Q: The target is a DUF3310 domain-containing protein from Bifidobacterium.

Target sequence: MNKHWVNDPINSPDHYTRSHPGMECIDLTVDTSFCMGNAIKYLWRYHSKGRPVEDLEKARWYLCRCIERGERIAWTRQQRDMLSRLIGQAETVVDCPEYRVWRGIALGDLDSALYDLDQLIEQEENQ

Starting nanobody, numbered sequentially: QVQLVESGGGLVQAGGSLRLSCAASGISDSIEEMGWYRQAPGKERELVAGILVDIDMGYYADSVKGRFTISRDNAKNTVYLQMNSLKPEDTAVYYCAADLRRFSSKYYWGQGTQVTVSS

The two are predicted to dock like this:
């Protein structure tokens, strides 16, 4: 577990990462495939549900389905703007797995996203 | 050997502007991502802005969005950071970083350039 992030200030990292001001998850997922939409949903909310590893594993399951189906993703300009914000919000220190997962999704490089999601799951399991 | 050379740092008054440059050399492969990080005394190095080369997509930390703009010169493997409306809290050493291949997790770092914003 990374002890230095535990609730030091009133504006803790958890509050910062759970809040996506001006953005709703549905706005990113509405025109995606069922599997990609669910992967994004679970990745979006894992901070806020009390079972982060379970949510990340659900995201992983759906991401694997996207890869198996050979999904290619074309993001609209609005979705690219949202992904840009998600990447910027996730990167609080260098080499954070969460920002790399969003980066892979934005690039349409789902194999890279899956690799980094496994790193994020491991991080959450070890706290 | 990959080398990143930053320039453009300095002292500026609050509300002012600076433009940072980072030139990459010694590269035999494609650059996947370039970006800027900063470190203030007693703090960890943090993201400022980055650009995903393949899709030409910039991204920013919330603290600088709307004030800073990242851009890239493809012909020279050079990335720029235009910093407008500077605040004292932007004072830090700014580091350029590059990531060359998707399956390489190795970041290359510049030596840093000091940006100081006075009140």

A: All structures and outcomes here are computational predictions, not measurements.

Q: What do D54T, I55M, D56P and Y59N do together in the nanobody's CDR2? Asp54 and Asp56 graze target Leu107 and Arg80, respectively. Ile55 lies against Leu107 and hydrogen-bonds through its backbone to Arg80, while Tyr59 covers target Ser84 and Ile87.

A: They are predicted to impair binding. The variant has no reliable pose, and no single mutation can be blamed.

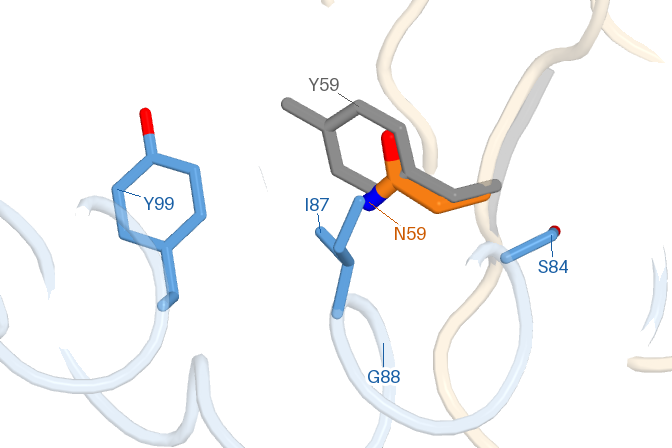
Y59N overlaid on the parent pose near Ser84 and Ile87, with the old side chain gray, the new one orange and target residues blue. In every panel, a dashed line is a polar contact in that particular model; only those that persist from model to model count as bonds in the text.

Q: What about E33L, L52P, G58L and D99V? Glu33 in CDR1 and Asp99 in CDR3 both form salt bridges with target Arg103. In CDR2, Leu52 rests on target Arg103 and Leu107, and the Gly58 backbone hydrogen-bonds to target Ser84.

A: Computed binding goes down, and the placement becomes uncertain. Removing both acidic partners of Arg103 could matter, as could proline's constraint on the backbone.

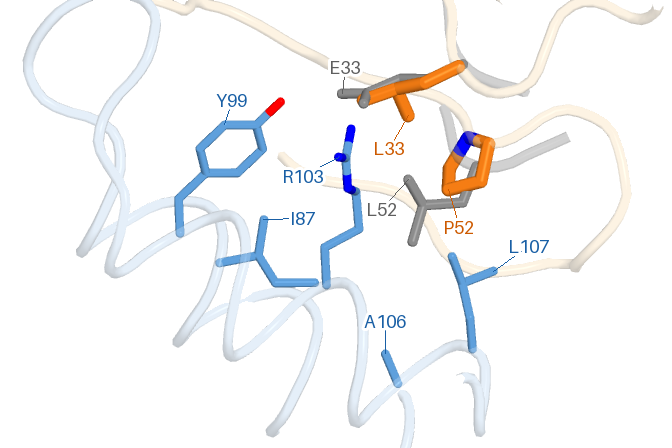
E33L and L52P overlaid on the parent pose near target Arg103 and Leu107.

Q: Arg102 in CDR3 touches target Asp109 and forms a salt bridge with it. How does R102S fare?

A: It scores below the parent sequence, with no dependable pose. Serine is short and neutral, so the starting design may rely on that charge pair.

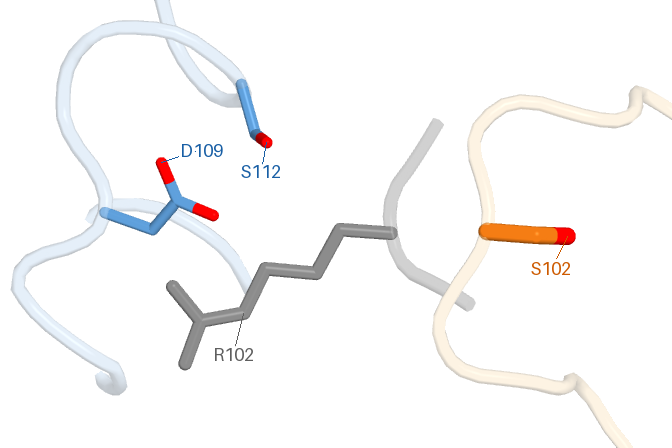
R102S overlaid on the parent pose near target Asp109 and Ser112.

Q: And I55W, M57A, G58F and R102K? Ile55, Met57 and Gly58 together contact target Arg80, Ser84 and Leu107, while Arg102 pairs with target Asp109.

A: That is a predicted loss, without a trustworthy pose. Lysine keeps the positive charge, but two new rings and a shortened side chain may reshape CDR2 too much.

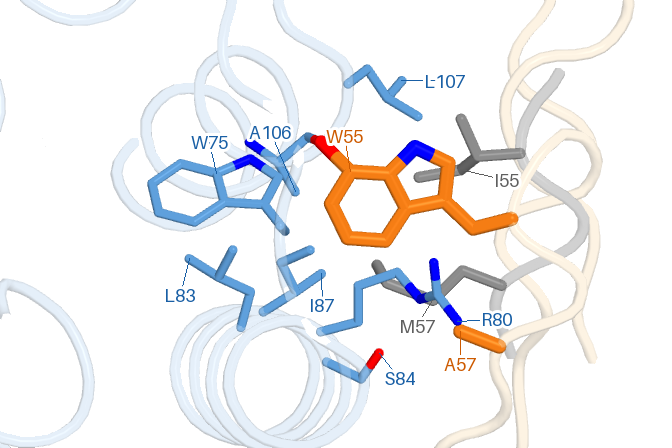
I55W and M57A near target Arg80, Ser84 and Leu107.

Q: Suppose E33L, L52Q, R102Y and Y107I are combined. Glu33 and Leu52 meet target Arg103, Arg102 pairs with target Asp109, and Tyr107 in CDR3 hydrogen-bonds to target Tyr99.

A: The combination is predicted to impair binding, and no clear pose emerges. It gives up two salt bridges and a hydrogen bond and makes a greasy contact polar, so the cause is ambiguous.

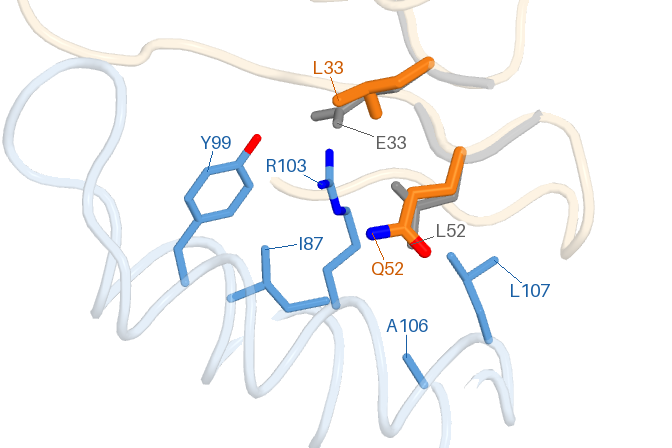
E33L and L52Q overlaid on the parent pose near target Arg103 and Leu107.

Q: What does Y59N do alone, replacing the ring against target Ser84 and Ile87?

A: Computed binding falls, again without a reliable placement. Small, polar asparagine probably cannot cover this helix surface as tyrosine does.

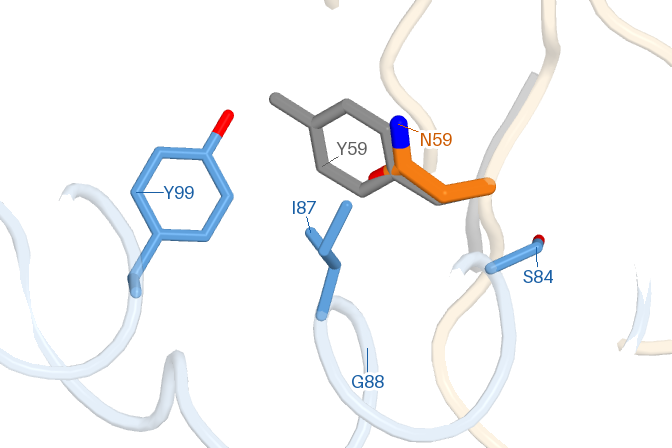
Y59N near target Ser84, Ile87, Gly88 and Tyr99.

Q: E33S removes Glu33's salt bridge with target Arg103. What happens?

A: It brings a large predicted gain and becomes the parent sequence. Ser33 only brushes target Tyr99 and Arg103, but neighboring Glu32 takes over the salt bridge and lies against target Leu107. Framework Tyr37 gains a hydrogen bond to target Glu91, while Arg102 stops packing against target Asp109. The smaller side chain may let the nanobody settle differently while Arg103 keeps two acidic partners.

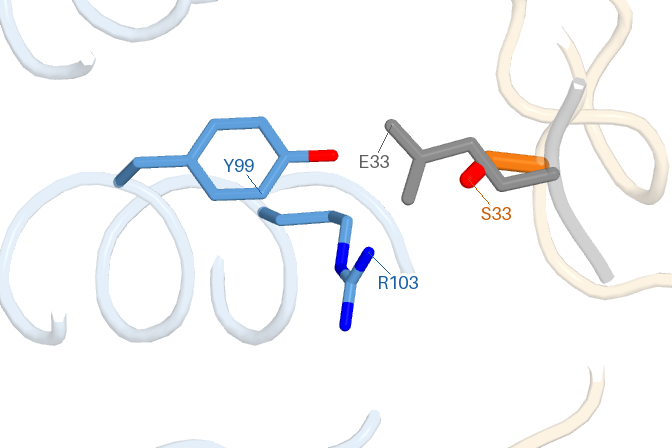
E33S near target Tyr99 and Arg103.

Q: What about adding Y59L, D99W, S105W and Y107K? Tyr59 now also packs against and hydrogen-bonds to target Tyr99. Asp99 pairs with target Arg103 but lies near the like-charged target Asp95, which Ser105 hydrogen-bonds to and Tyr107 touches.

A: The variant scores far below the parent sequence and has no dependable pose. Lost polar contacts and two bulky tryptophans in CDR3 are both plausible causes.

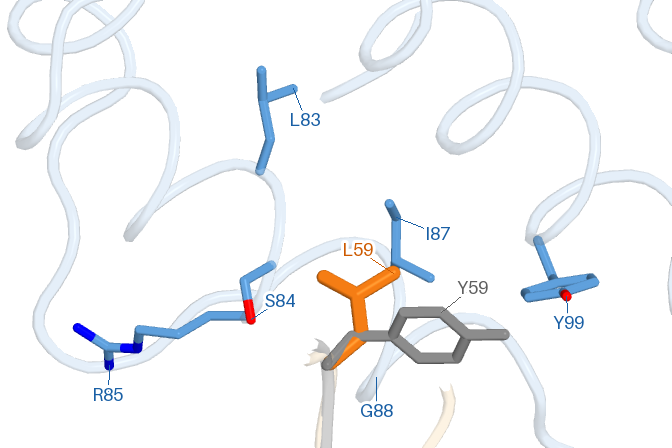
Y59L overlaid on the parent pose near target Ser84, Ile87 and Tyr99.

Q: Phe103 in CDR3 has no steady contact with the target. Does F103E matter?

A: It is predicted to impair binding. Glu103 finds no steady partner either, and framework Leu47 loses its contact with target Glu91. An indirect effect on loop shape is possible, but the contacts leave the result unexplained.

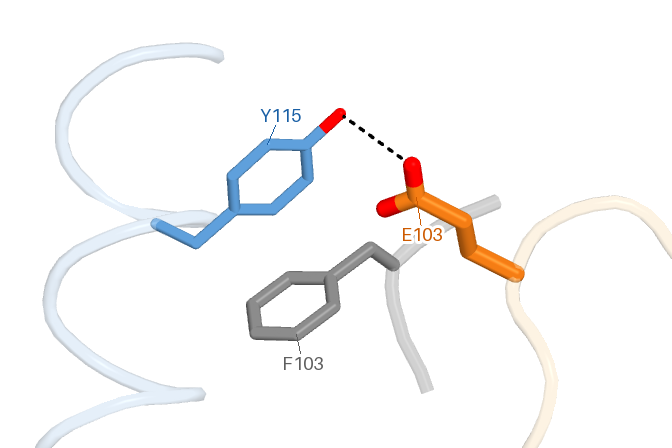
F103E near target Tyr115, with the parent nanobody overlaid on the variant's pose.

Q: How does L52G fare, given that Leu52 rests on target Arg103 and Leu107?

A: Computed binding drops sharply, and the pose is unresolved. Glycine likely leaves a gap over this nonpolar patch and may loosen CDR2.

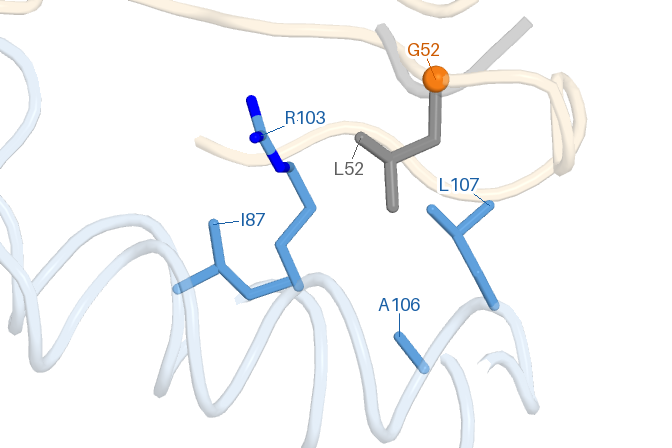
L52G overlaid on the parent pose near target Arg103 and Leu107.

Q: And Y107T, where Tyr107 leans on target Asp95?

A: It is a predicted loss. Thr107 makes no steady contact, and the nanobody's Tyr59 loses its packing and hydrogen bond with target Tyr99. Asp99 no longer sits close to target Asp95, but that relief apparently does not compensate. Threonine may be too short to reach the target.

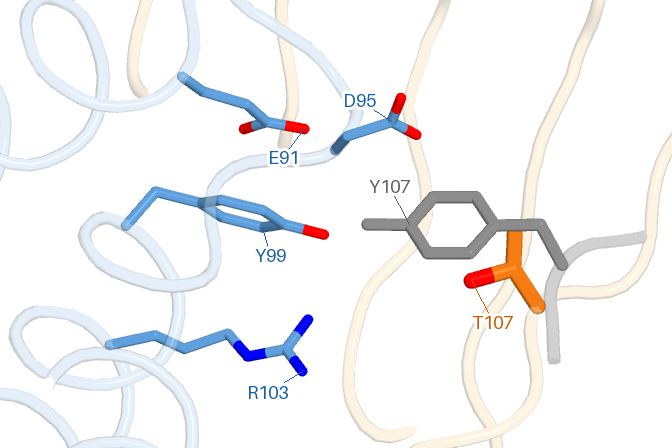
Y107T near target Glu91, Asp95 and Tyr99.

Q: D99E lengthens the acid that pairs with target Arg103 and sits near target Asp95. What follows?

A: It is predicted to improve binding and joins E33S in the parent sequence. Glu99 keeps the salt bridge, adds a hydrogen bond to target Tyr99 and avoids the close approach to Asp95. The nanobody's Tyr107 also gains a hydrogen bond to target Glu91. The extra methylene seems to place the charge more favorably.

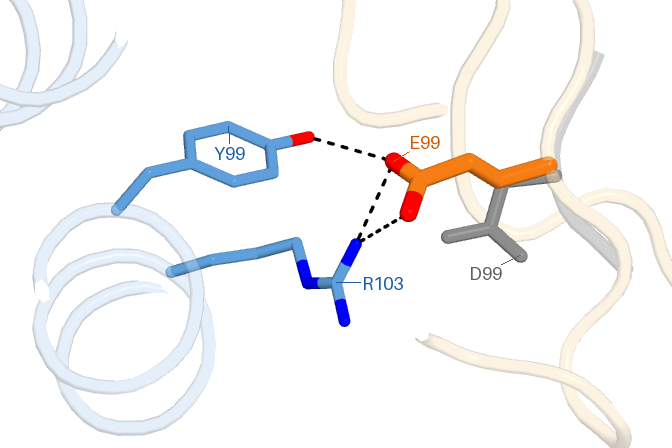
D99E near target Tyr99 and Arg103.

Q: Asp54 only skims target Leu107. What does D54Y do?

A: Computed binding is essentially unchanged, so the parent sequence stays. Tyr54 has no steady contact, suggesting a peripheral position. Glu32 loses its salt bridge with target Arg103, and the contacts do not show why that costs so little.

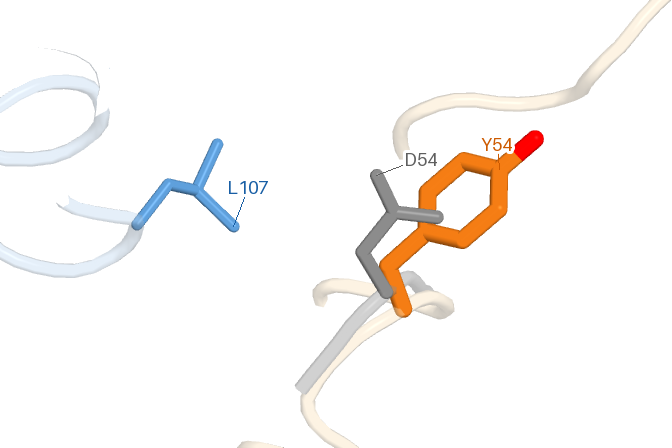
D54Y near target Leu107.

Q: What about Y59A? Tyr59 spans target Ser84, Ile87 and Tyr99, hydrogen-bonding to the last.

A: The predicted loss is large, with no reliable pose. As with asparagine, the likely problem is a side chain too small to span these helices, and alanine cannot supply the hydrogen bond either.

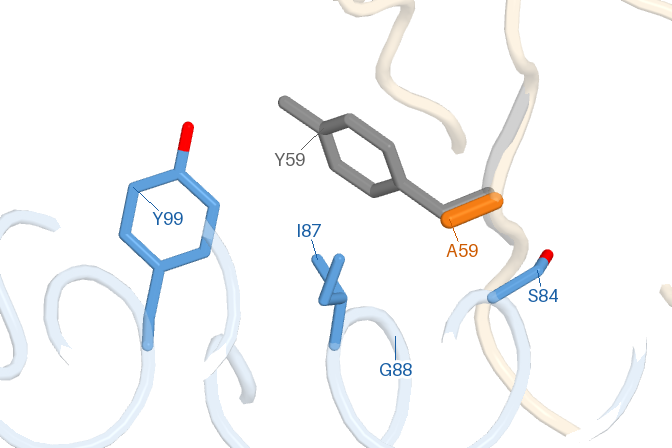
Y59A overlaid on the parent pose near target Ser84, Ile87 and Tyr99.

Q: Met57 lies against target Arg80 and Ser84. How does M57E fare?

A: It scores far below the parent sequence, and its placement is uncertain. Despite the nearby arginine, this spot seems to favor nonpolar packing, and partly burying a carboxylate can be costly.

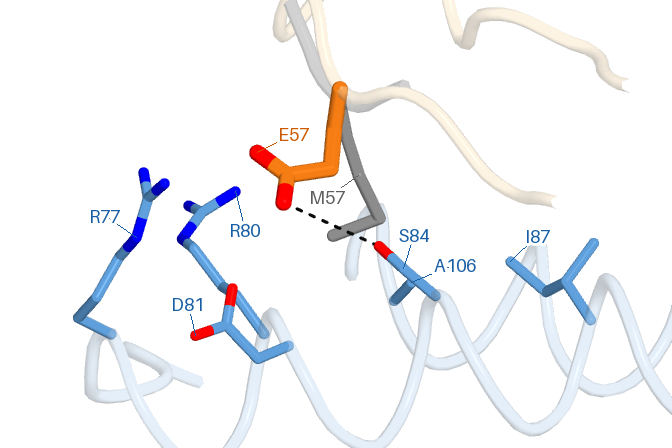
M57E near target Arg80, Asp81 and Ser84.

Q: And M57L, G58E, R102G and Y107R together? Met57 covers target Arg80 and Ser84, the Gly58 backbone bonds to Ser84, and Arg102 by now lacks a steady contact. Tyr107 hydrogen-bonds to target Glu91 and touches target Val94 and Asp95.

A: Computed binding goes up, and all four mutations are kept. Leu57 and Glu58 preserve the earlier contacts, Gly102 grazes target Ser112, and Arg107 forms a salt bridge with target Glu91. Phe103 and Ser105 gain contacts with target Asp111 and Arg100, respectively.

There are costs: Glu32 comes near the like-charged target Asp109, and Glu32, Arg45 and Lys65 lose packing against target Arg103, Val94 and Arg85, respectively. The new salt bridge may help, and Arg102 is probably dispensable once it has left Asp109, but no mutation can be credited alone.

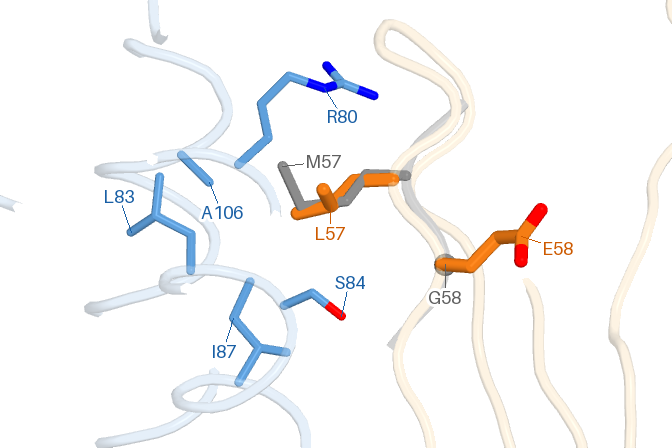
M57L and G58E near target Arg80 and Ser84.

Q: Which design comes out best overall?

A: The one carrying E33S, M57L, G58E, D99E, R102G and Y107R. Its predicted binding is far above the start's, with a confidently modelled interface.

Final sequence: QVQLVESGGGLVQAGGSLRLSCAASGISDSIESMGWYRQAPGKERELVAGILVDIDLEYYADSVKGRFTISRDNAKNTVYLQMNSLKPEDTAVYYCAAELRGFSSKRYWGQGTQVTVSS

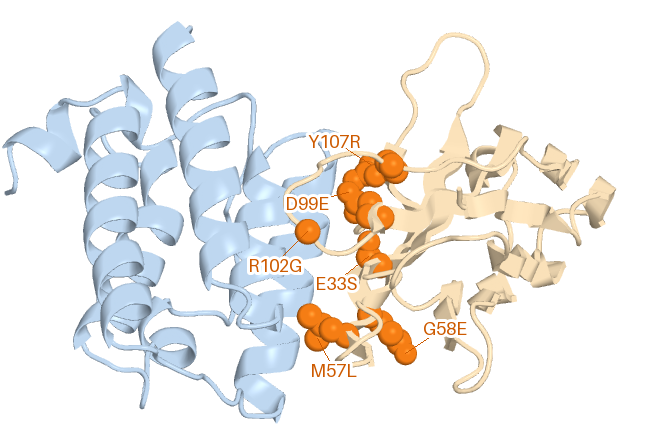
The final complex, with the target pale blue, the nanobody pale orange and side chains differing from the start as orange spheres.

Q: What does this target want from a binder?

A: The predictions favor acidic partners for target Arg103, supplied by Glu32 and Glu99, beside a small serine at binder position 33. Glutamate does better than aspartate at binder position 99, where it also reaches target Tyr99.

In CDR2, they favor nonpolar Leu52 and Ile55 against target Leu107, leucine or methionine at 57 against target Arg80 and Ser84, and Tyr59 across target Ser84, Ile87 and Tyr99. The backbones of Ile55 and Glu58 add hydrogen bonds. Target Glu91 is met by framework Tyr37 and a long side chain at binder position 107, either tyrosine or arginine, though arginine's benefit is not isolated. Phe103 ends up against target Asp111, Ser112 and Tyr115.

On the binder, the predictions argue against shrinking Leu52, Tyr59 or residue 107, placing glutamate at 57 or 103, and removing Arg102 while it still pairs with target Asp109.